# Mutating a minibinder against UPF0102 protein A2Z27_00235

The target is the bacterial UPF0102 protein A2Z27_00235: MVGKVNKKLSGKEGEDSAVNYLAGLGYKILHRNFRAGRKEIDIVALDGKELVFVEVKAGKSKEFGEPELRVDERKQKNLAEVAQKFLAETKLDFESCRFDVLGVDLETKMIVHYRGAFVLPEQE

The starting binder: DVEEAAEEVRELLRENGMESSRYEREIEELLDEAESGRDPEYVEAMFQLLYEFIKHKIRRRRRR

Here is the predicted structure of the unmutated complex.
Amino acid sequence: MVGKVNKKLSGKEGEDSAVNYLAGLGYKILHRNFRAGRKEIDIVALDGKELVFVEVKAGKSKEFGEPELRVDERKQKNLAEVAQKFLAETKLDFESCRFDVLGVDLETKMIVHYRGAFVLPEQE
Amino acid sequence: DVEEAAEEVRELLRENGMESSRYEREIEELLDEAESGRDPEYVEAMFQLLYEFIKHKIRRRRRR
Repeated sequence: MVGKVNKKLSGKEGEDSAVNYLAGLGYKILHRNFRAGRKEIDIVALDGKELVFVEVKAGKSKEFGEPELRVDERKQKNLAEVAQKFLAETKLDFESCRFDVLGVDLETKMIVHYRGAFVLPEQE
Repeated sequence: DVEEAAEEVRELLRENGMESSRYEREIEELLDEAESGRDPEYVEAMFQLLYEFIKHKIRRRRRR
């Protein structure tokens, strides 16, 4: 399987690495593959009082430049829709929410963390 | 429609006495994105997300 990249298999390996990374930072992992209809968010987590929706991108680290880590508009729309459904249903106590992108190098397990691609901050 | 979505958020703010909140800045930023050529469906989705986030904040105020 290493010589033949299966998107689902690569996604699982990348997701496992992302979860370990976030847990190591002290995030509380709430969901993996949270679904709304046919769409999903890879990871839903808490960073203290901040609700974090995470998109995981797996590949090679030299491909993790800004263009490769951009979430295209269709995916951004899908993430927003799933996040909206999560917010409509959740009873969690949180103060703000944000979207993060994690690039995971499947060979080295190096992670590039793009924090706060979009933020809905606590209003004071 | 982007403008309708924005008005729904503004109406929610009005109904809850939140007209001067920082959420108006978020609304203006999303409208600017639409004017700059961002996909209208994406912008609508973001307004819906913002709407649900504001509802969460309102529910949080009422929990005790």

All structures and binding outcomes here are computed predictions, not measurements.

## The binder's loop and helix 3

R38I and Y42T replace binder Arg38, which salt-bridges target Glu73 and hydrogen-bonds to Gln76, and binder Tyr42, which rests against target Gln76 and Lys77. Is predicted binding stronger or weaker than at the start?

Weaker. Ile38 still touches Glu73, and Thr42 bonds to its backbone. Losing arginine's polar contacts, tyrosine's ring or both could be responsible. The starting design remains the current lead.

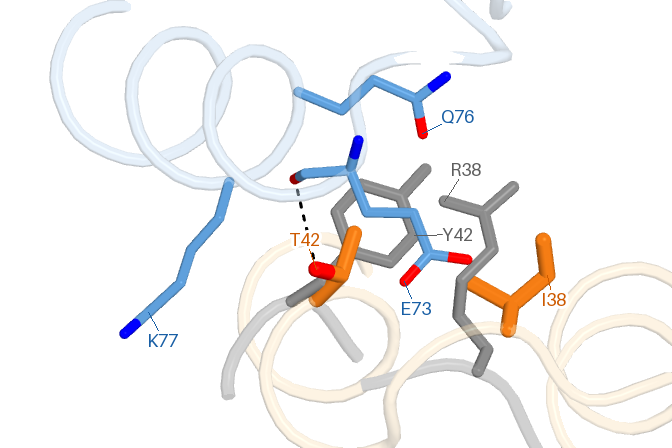
R38I and Y42T beside target Glu73, Gln76 and Lys77, with old side chains gray, new ones orange and target residues blue. Throughout, dashed lines are the polar contacts of just the one model drawn; a bond that most other predictions lack is treated as absent in the text.

Y42N removes the same ring, while R60Y replaces a binder arginine that salt-bridges target Asp93 and Glu95. Is the modelled effect a gain, a loss or neutral?

Neutral, so neither is kept. Asn42 only grazes the target, while Tyr60 packs against target Lys91 and bonds to its backbone. These new contacts may offset the lost ones.

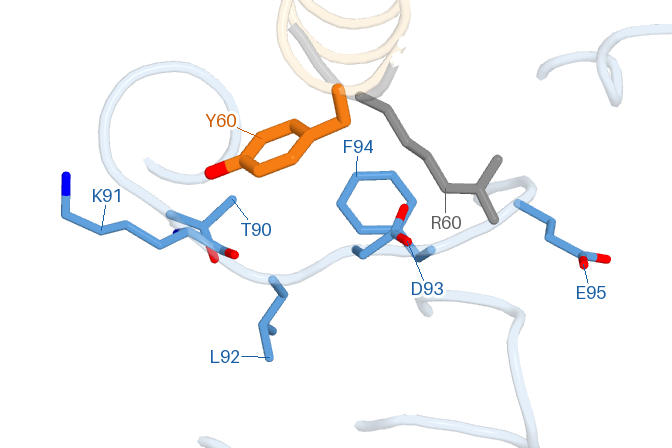
R60Y beside target Lys91, Asp93 and Glu95.

## Helices 2 and 3

R22Q changes binder Arg22, which touches target Gln123, and F53H changes binder Phe53, which nestles against target Leu87, Phe94, Ser96 and Cys97. Is the pair likely to harm binding?

Yes, the predicted loss is large. The binder cannot be placed reliably, so its new contacts are unknown. Polar histidine may suit that largely hydrophobic patch poorly, though R22Q could contribute.

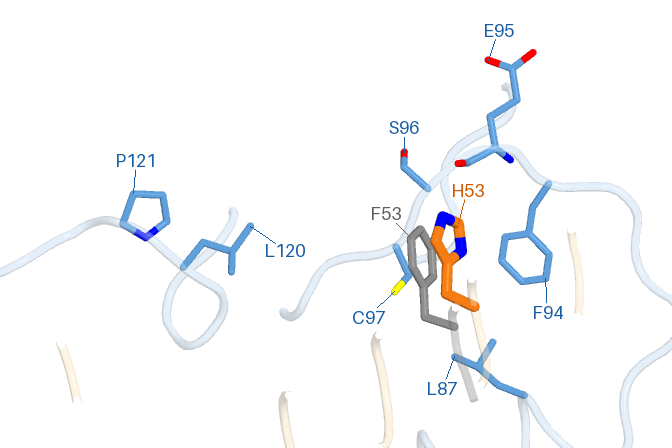
F53H beside target Leu87, Phe94, Ser96 and Cys97.

R22K and E26D shorten binder helix 2 residues that touch target Gln123 and Pro121, respectively. Should we expect a stronger or weaker binder than the current lead?

Neither: predicted binding is about equal, and the current lead stays. Both new side chains merely brush the target's tail, suggesting that the original packing contributes little.

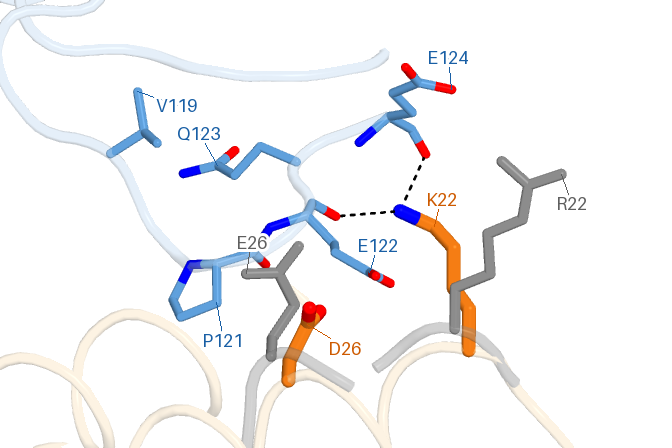
R22K and E26D beside target Pro121, Glu122 and Gln123.

## Along helix 3 and back to the loop

Q48G removes a binder side chain that skims target Gln84, and E52A trims one lying against target Gln84, Leu87 and Ala88. Does predicted binding gain, lose or hold steady?

It gains, making this the current lead. Ala52 still meets Gln84 and Leu87, and binder His56 trades its bond to target Phe94's backbone for one to Leu92's. Removing a charge beside hydrophobic Leu87 may help, but neither mutation is tested alone.

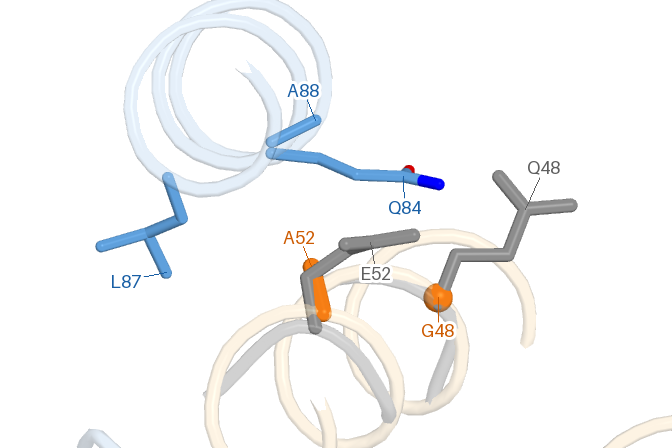
Q48G and E52A beside target Gln84, Leu87 and Ala88.

Y42Q swaps the binder's ring against target Gln76 and Lys77 for a flexible amide. Is that likely to hurt?

Yes, modelled binding weakens. Gln42 touches target Glu73, Gln76 and Lys77 and hydrogen-bonds to Gln76, but binder Arg38 loses its salt bridge. The new bond apparently cannot make up for the missing ring and charge pair.

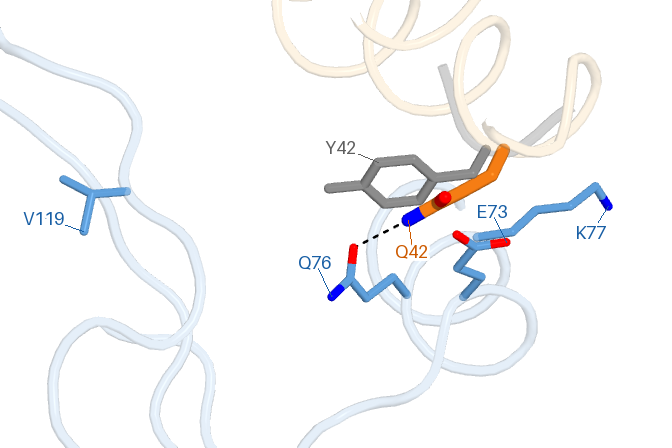
Y42Q beside target Glu73, Gln76 and Lys77.

A52H enlarges binder Ala52, next to target Gln84 and Leu87. H56L replaces binder His56, which touches target Thr90 and Phe94 and bonds to Leu92's backbone. Is this design stronger or weaker than the current lead?

Far weaker in the prediction, with no dependable bound structure. His52 may crowd the target helix, and leucine's side chain cannot hydrogen-bond. Either could be to blame.

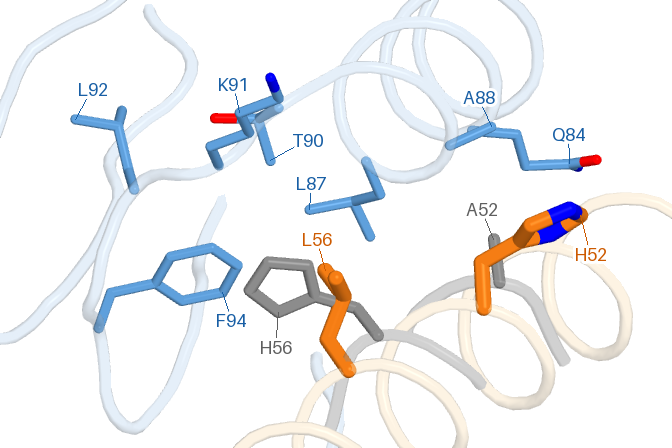
A52H and H56L beside target Gln84, Leu87, Leu92 and Phe94.

Y42W puts a larger ring where the binder's tyrosine meets target Gln76 and Lys77. Would you call it a gain, a loss or neutral?

A predicted gain, and it joins the current lead. Trp42 packs against target Glu73 and hydrogen-bonds to Gln76, while binder Met46 now reaches target Gln76 and Ala80. Unlike glutamine, tryptophan combines that bond with a broad, rigid surface, which may explain the difference.

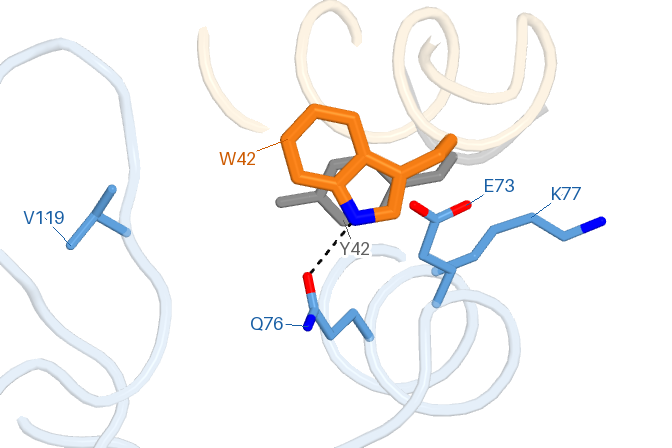
Y42W beside target Glu73, Gln76 and Lys77.

D39S changes binder Asp39, a loop residue close to the similarly charged target Glu73. Is binding likely to suffer?

No, it is predicted to improve, and the mutation is kept. Ser39 hydrogen-bonds to Glu73, probably turning a repulsion into an attraction.

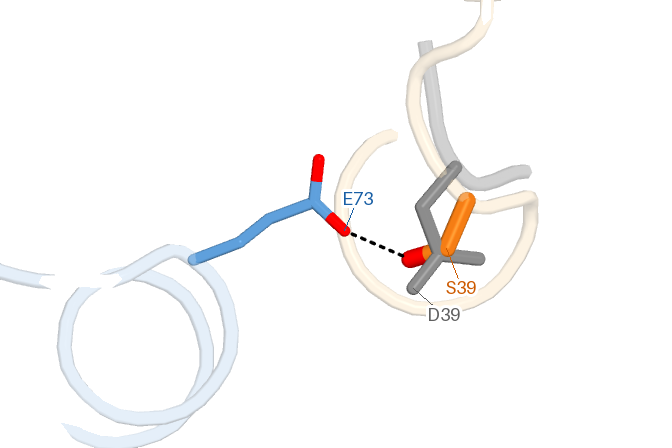
D39S beside target Glu73.

## The middle of helix 3

L49Q replaces binder Leu49, which sits against target Ala80, Ala83, Phe99 and Leu120. F53T replaces the binder's ring on target Phe94, Ser96 and Cys97. Is the result a stronger binder or a weaker one?

Much weaker, as modelled, and no trustworthy binding arrangement emerges. Making both residues polar probably strips away the interface's hydrophobic center, though their separate costs are unknown.

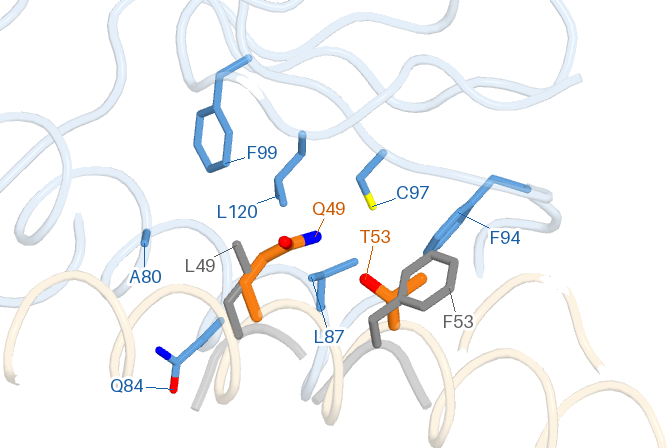
L49Q and F53T beside target Ala80, Phe94, Cys97 and Phe99.

L50Y enlarges binder Leu50, which only just reaches target Leu120. Is that a gain, a loss or neutral for binding?

A computed loss. Tyr50 makes only glancing contact with target Glu122. Contacts shift elsewhere, with binder Lys57 losing a bond to target Phe94's backbone and binder Arg60 gaining one. The ring may nudge the helix without adding useful packing.

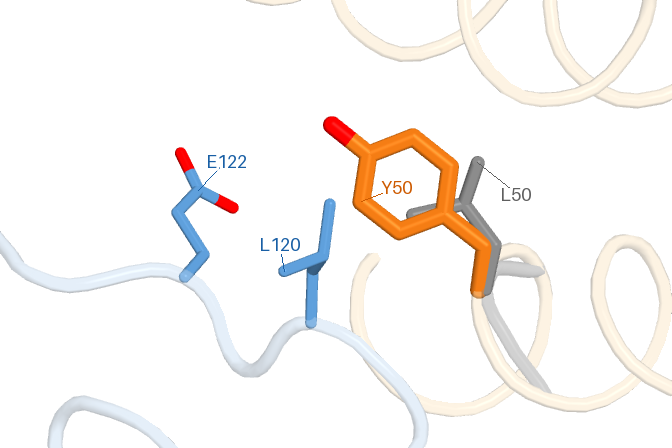
L50Y beside target Leu120 and Glu122.

A45P substitutes proline for binder Ala45, which leans on target Lys77. Is this likely to be harmful?

Yes, predicted binding falls sharply. Pro45 still touches Lys77, and its backbone bonds to target Gln84, so the contacts do not explain the drop. Proline lacks the backbone amide hydrogen that helices rely on and may strain helix 3.

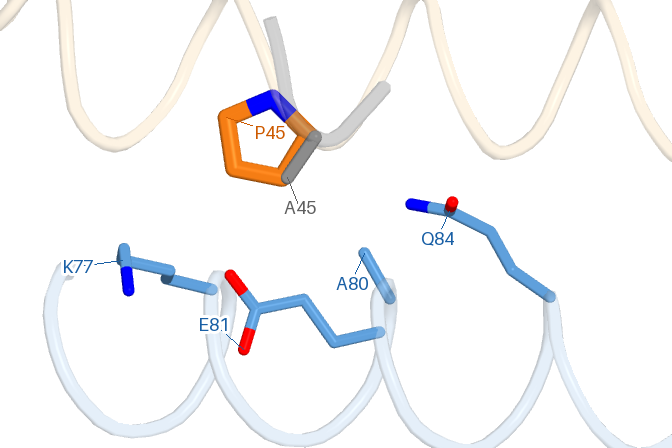
A45P beside target Lys77, Ala80 and Gln84.

L50W alters the binder leucine skimming target Leu120, and R59H replaces a binder arginine bonded to target Leu87's backbone. Does this design bind more or less strongly than the current lead?

Less strongly, by prediction. Trp50 still hardly reaches Leu120, His59 finds no lasting partner, and binder Lys57 again loses its bond to target Phe94. Added bulk, the lost arginine bond or both may matter.

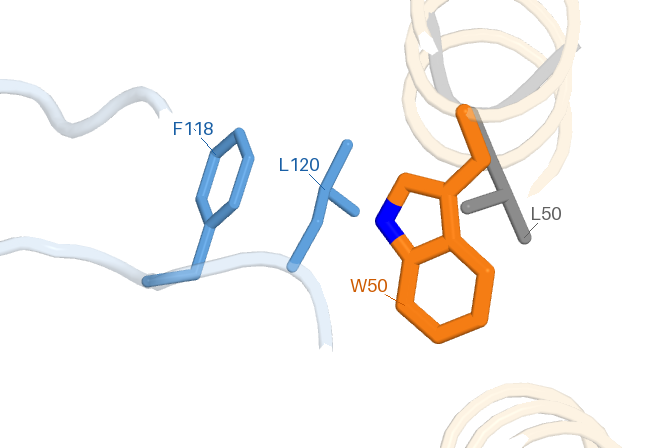
L50W beside target Phe118 and Leu120.

A52M lengthens the binder alanine against target Gln84 and Leu87, while F53Y adds a hydroxyl to the ring on target Phe94, Ser96 and Cys97. Gain, loss or no change?

A predicted loss, despite added contacts: Met52 reaches target Ala88, and Tyr53 touches target Leu120 and bonds to Glu95's backbone. Crowding or the cost of burying a hydroxyl might outweigh them.

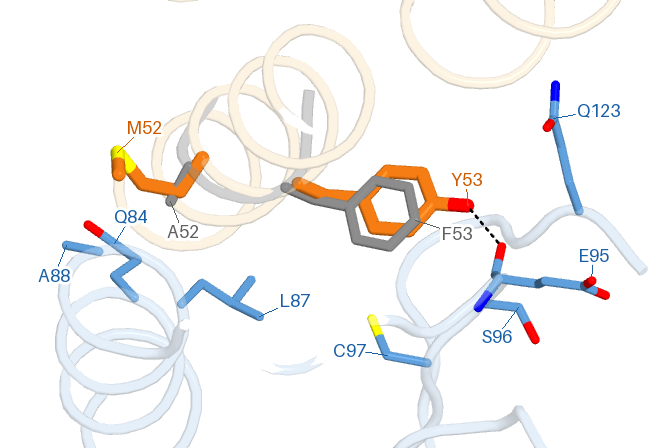
A52M and F53Y beside target Leu87, Ala88, Glu95 and Cys97.

## Helix 2 and the rest of helix 3

E26R reverses the charge of binder Glu26, now near target Glu122, and R63A trims a binder arginine that grazes target Lys91. Is the pair likely to weaken binding?

No, a benefit is predicted, and both enter the current lead. Arg26 lies against target Leu120 and Pro121 and bonds to Leu120's backbone, while Ala63 makes no stable contact. Relieved repulsion and a grip on the tail are plausible reasons, though neither mutation is isolated.

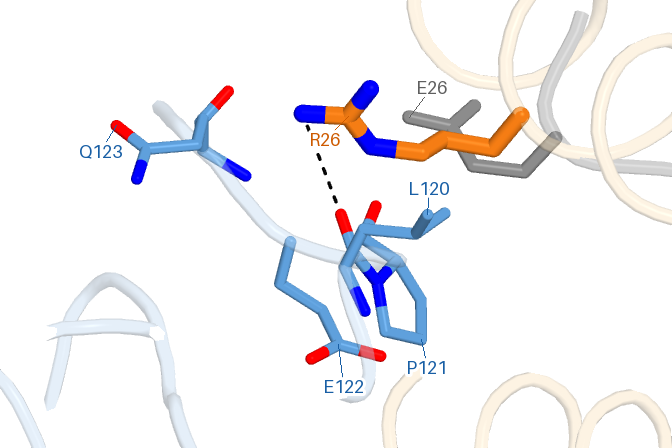
E26R beside target Leu120, Pro121 and Glu122.

W42Y restores tyrosine where binder Trp42 meets target Glu73 and Gln76. R60E replaces binder Arg60, which bonds to target Lys91's backbone and salt-bridges Asp93. Is this stronger or weaker than the current lead?

Predicted binding is far weaker. Tyr42 keeps the Gln76 bond but loses the Glu73 packing, and Glu60 puts negative charge beside Asp93. Repulsion probably compounds the loss of tryptophan.

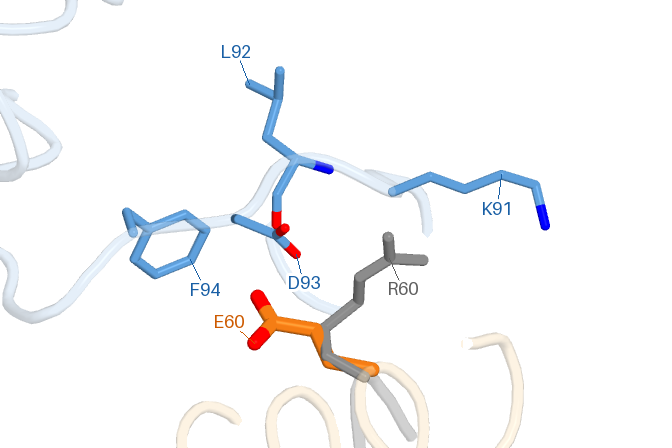
R60E beside target Lys91 and Asp93.

E33L in binder helix 2 and I54V in helix 3 change residues with no persistent target contact. Is the expected effect a gain, a loss or neutral?

Neutral, and neither is kept. The replacements also fail to engage the target, which probably explains why little changes.

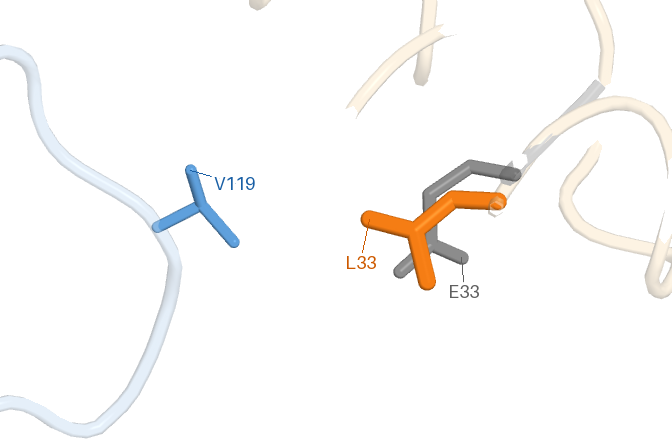
E33L with target Val119.

## The whole interface

The best design carries E26R, D39S, Y42W, Q48G, E52A and R63A. Its interface is modelled with confidence, and it is predicted to bind far better than the start.

Its sequence: DVEEAAEEVRELLRENGMESSRYERRIEELLDEAESGRSPEWVEAMFGLLYAFIKHKIRRRRAR

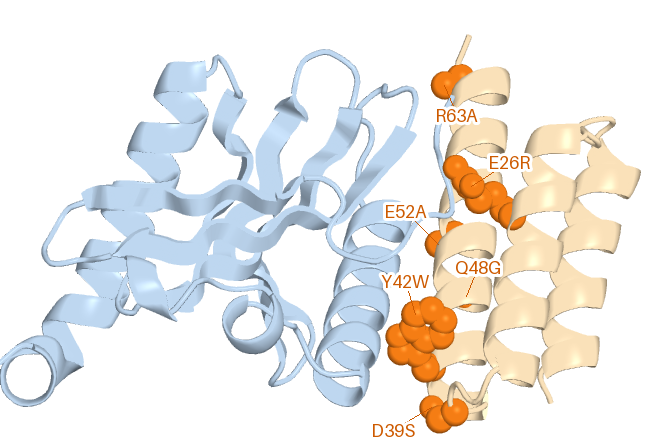
The final complex, with the target pale blue, the binder pale orange and side chains that differ from the start as orange spheres.

The predictions favor a hydrophobic center on binder helix 3: Leu49 against target Ala80, Ala83 and Phe99, Phe53 against target Phe94 and Cys97, and a small residue at 52. Further along, binder His56, Lys57, Arg59 and Arg60 bond to the target's backbone, with Arg60 also pairing with target Asp93. These preferences rest on contacts and paired mutations, so individual contributions are uncertain.

Single mutations give clearer guidance around target Glu73 and Gln76, favoring a neutral hydrogen-bond donor at binder position 39 and tryptophan at 42. At the target's tail, binder Arg26 appears to suit.

The predictions argue against acidic residues facing target Glu73, Asp93 or Glu122. They also discourage polar replacements at binder positions 49 and 53, extra bulk at 50 or 52, and proline at 45.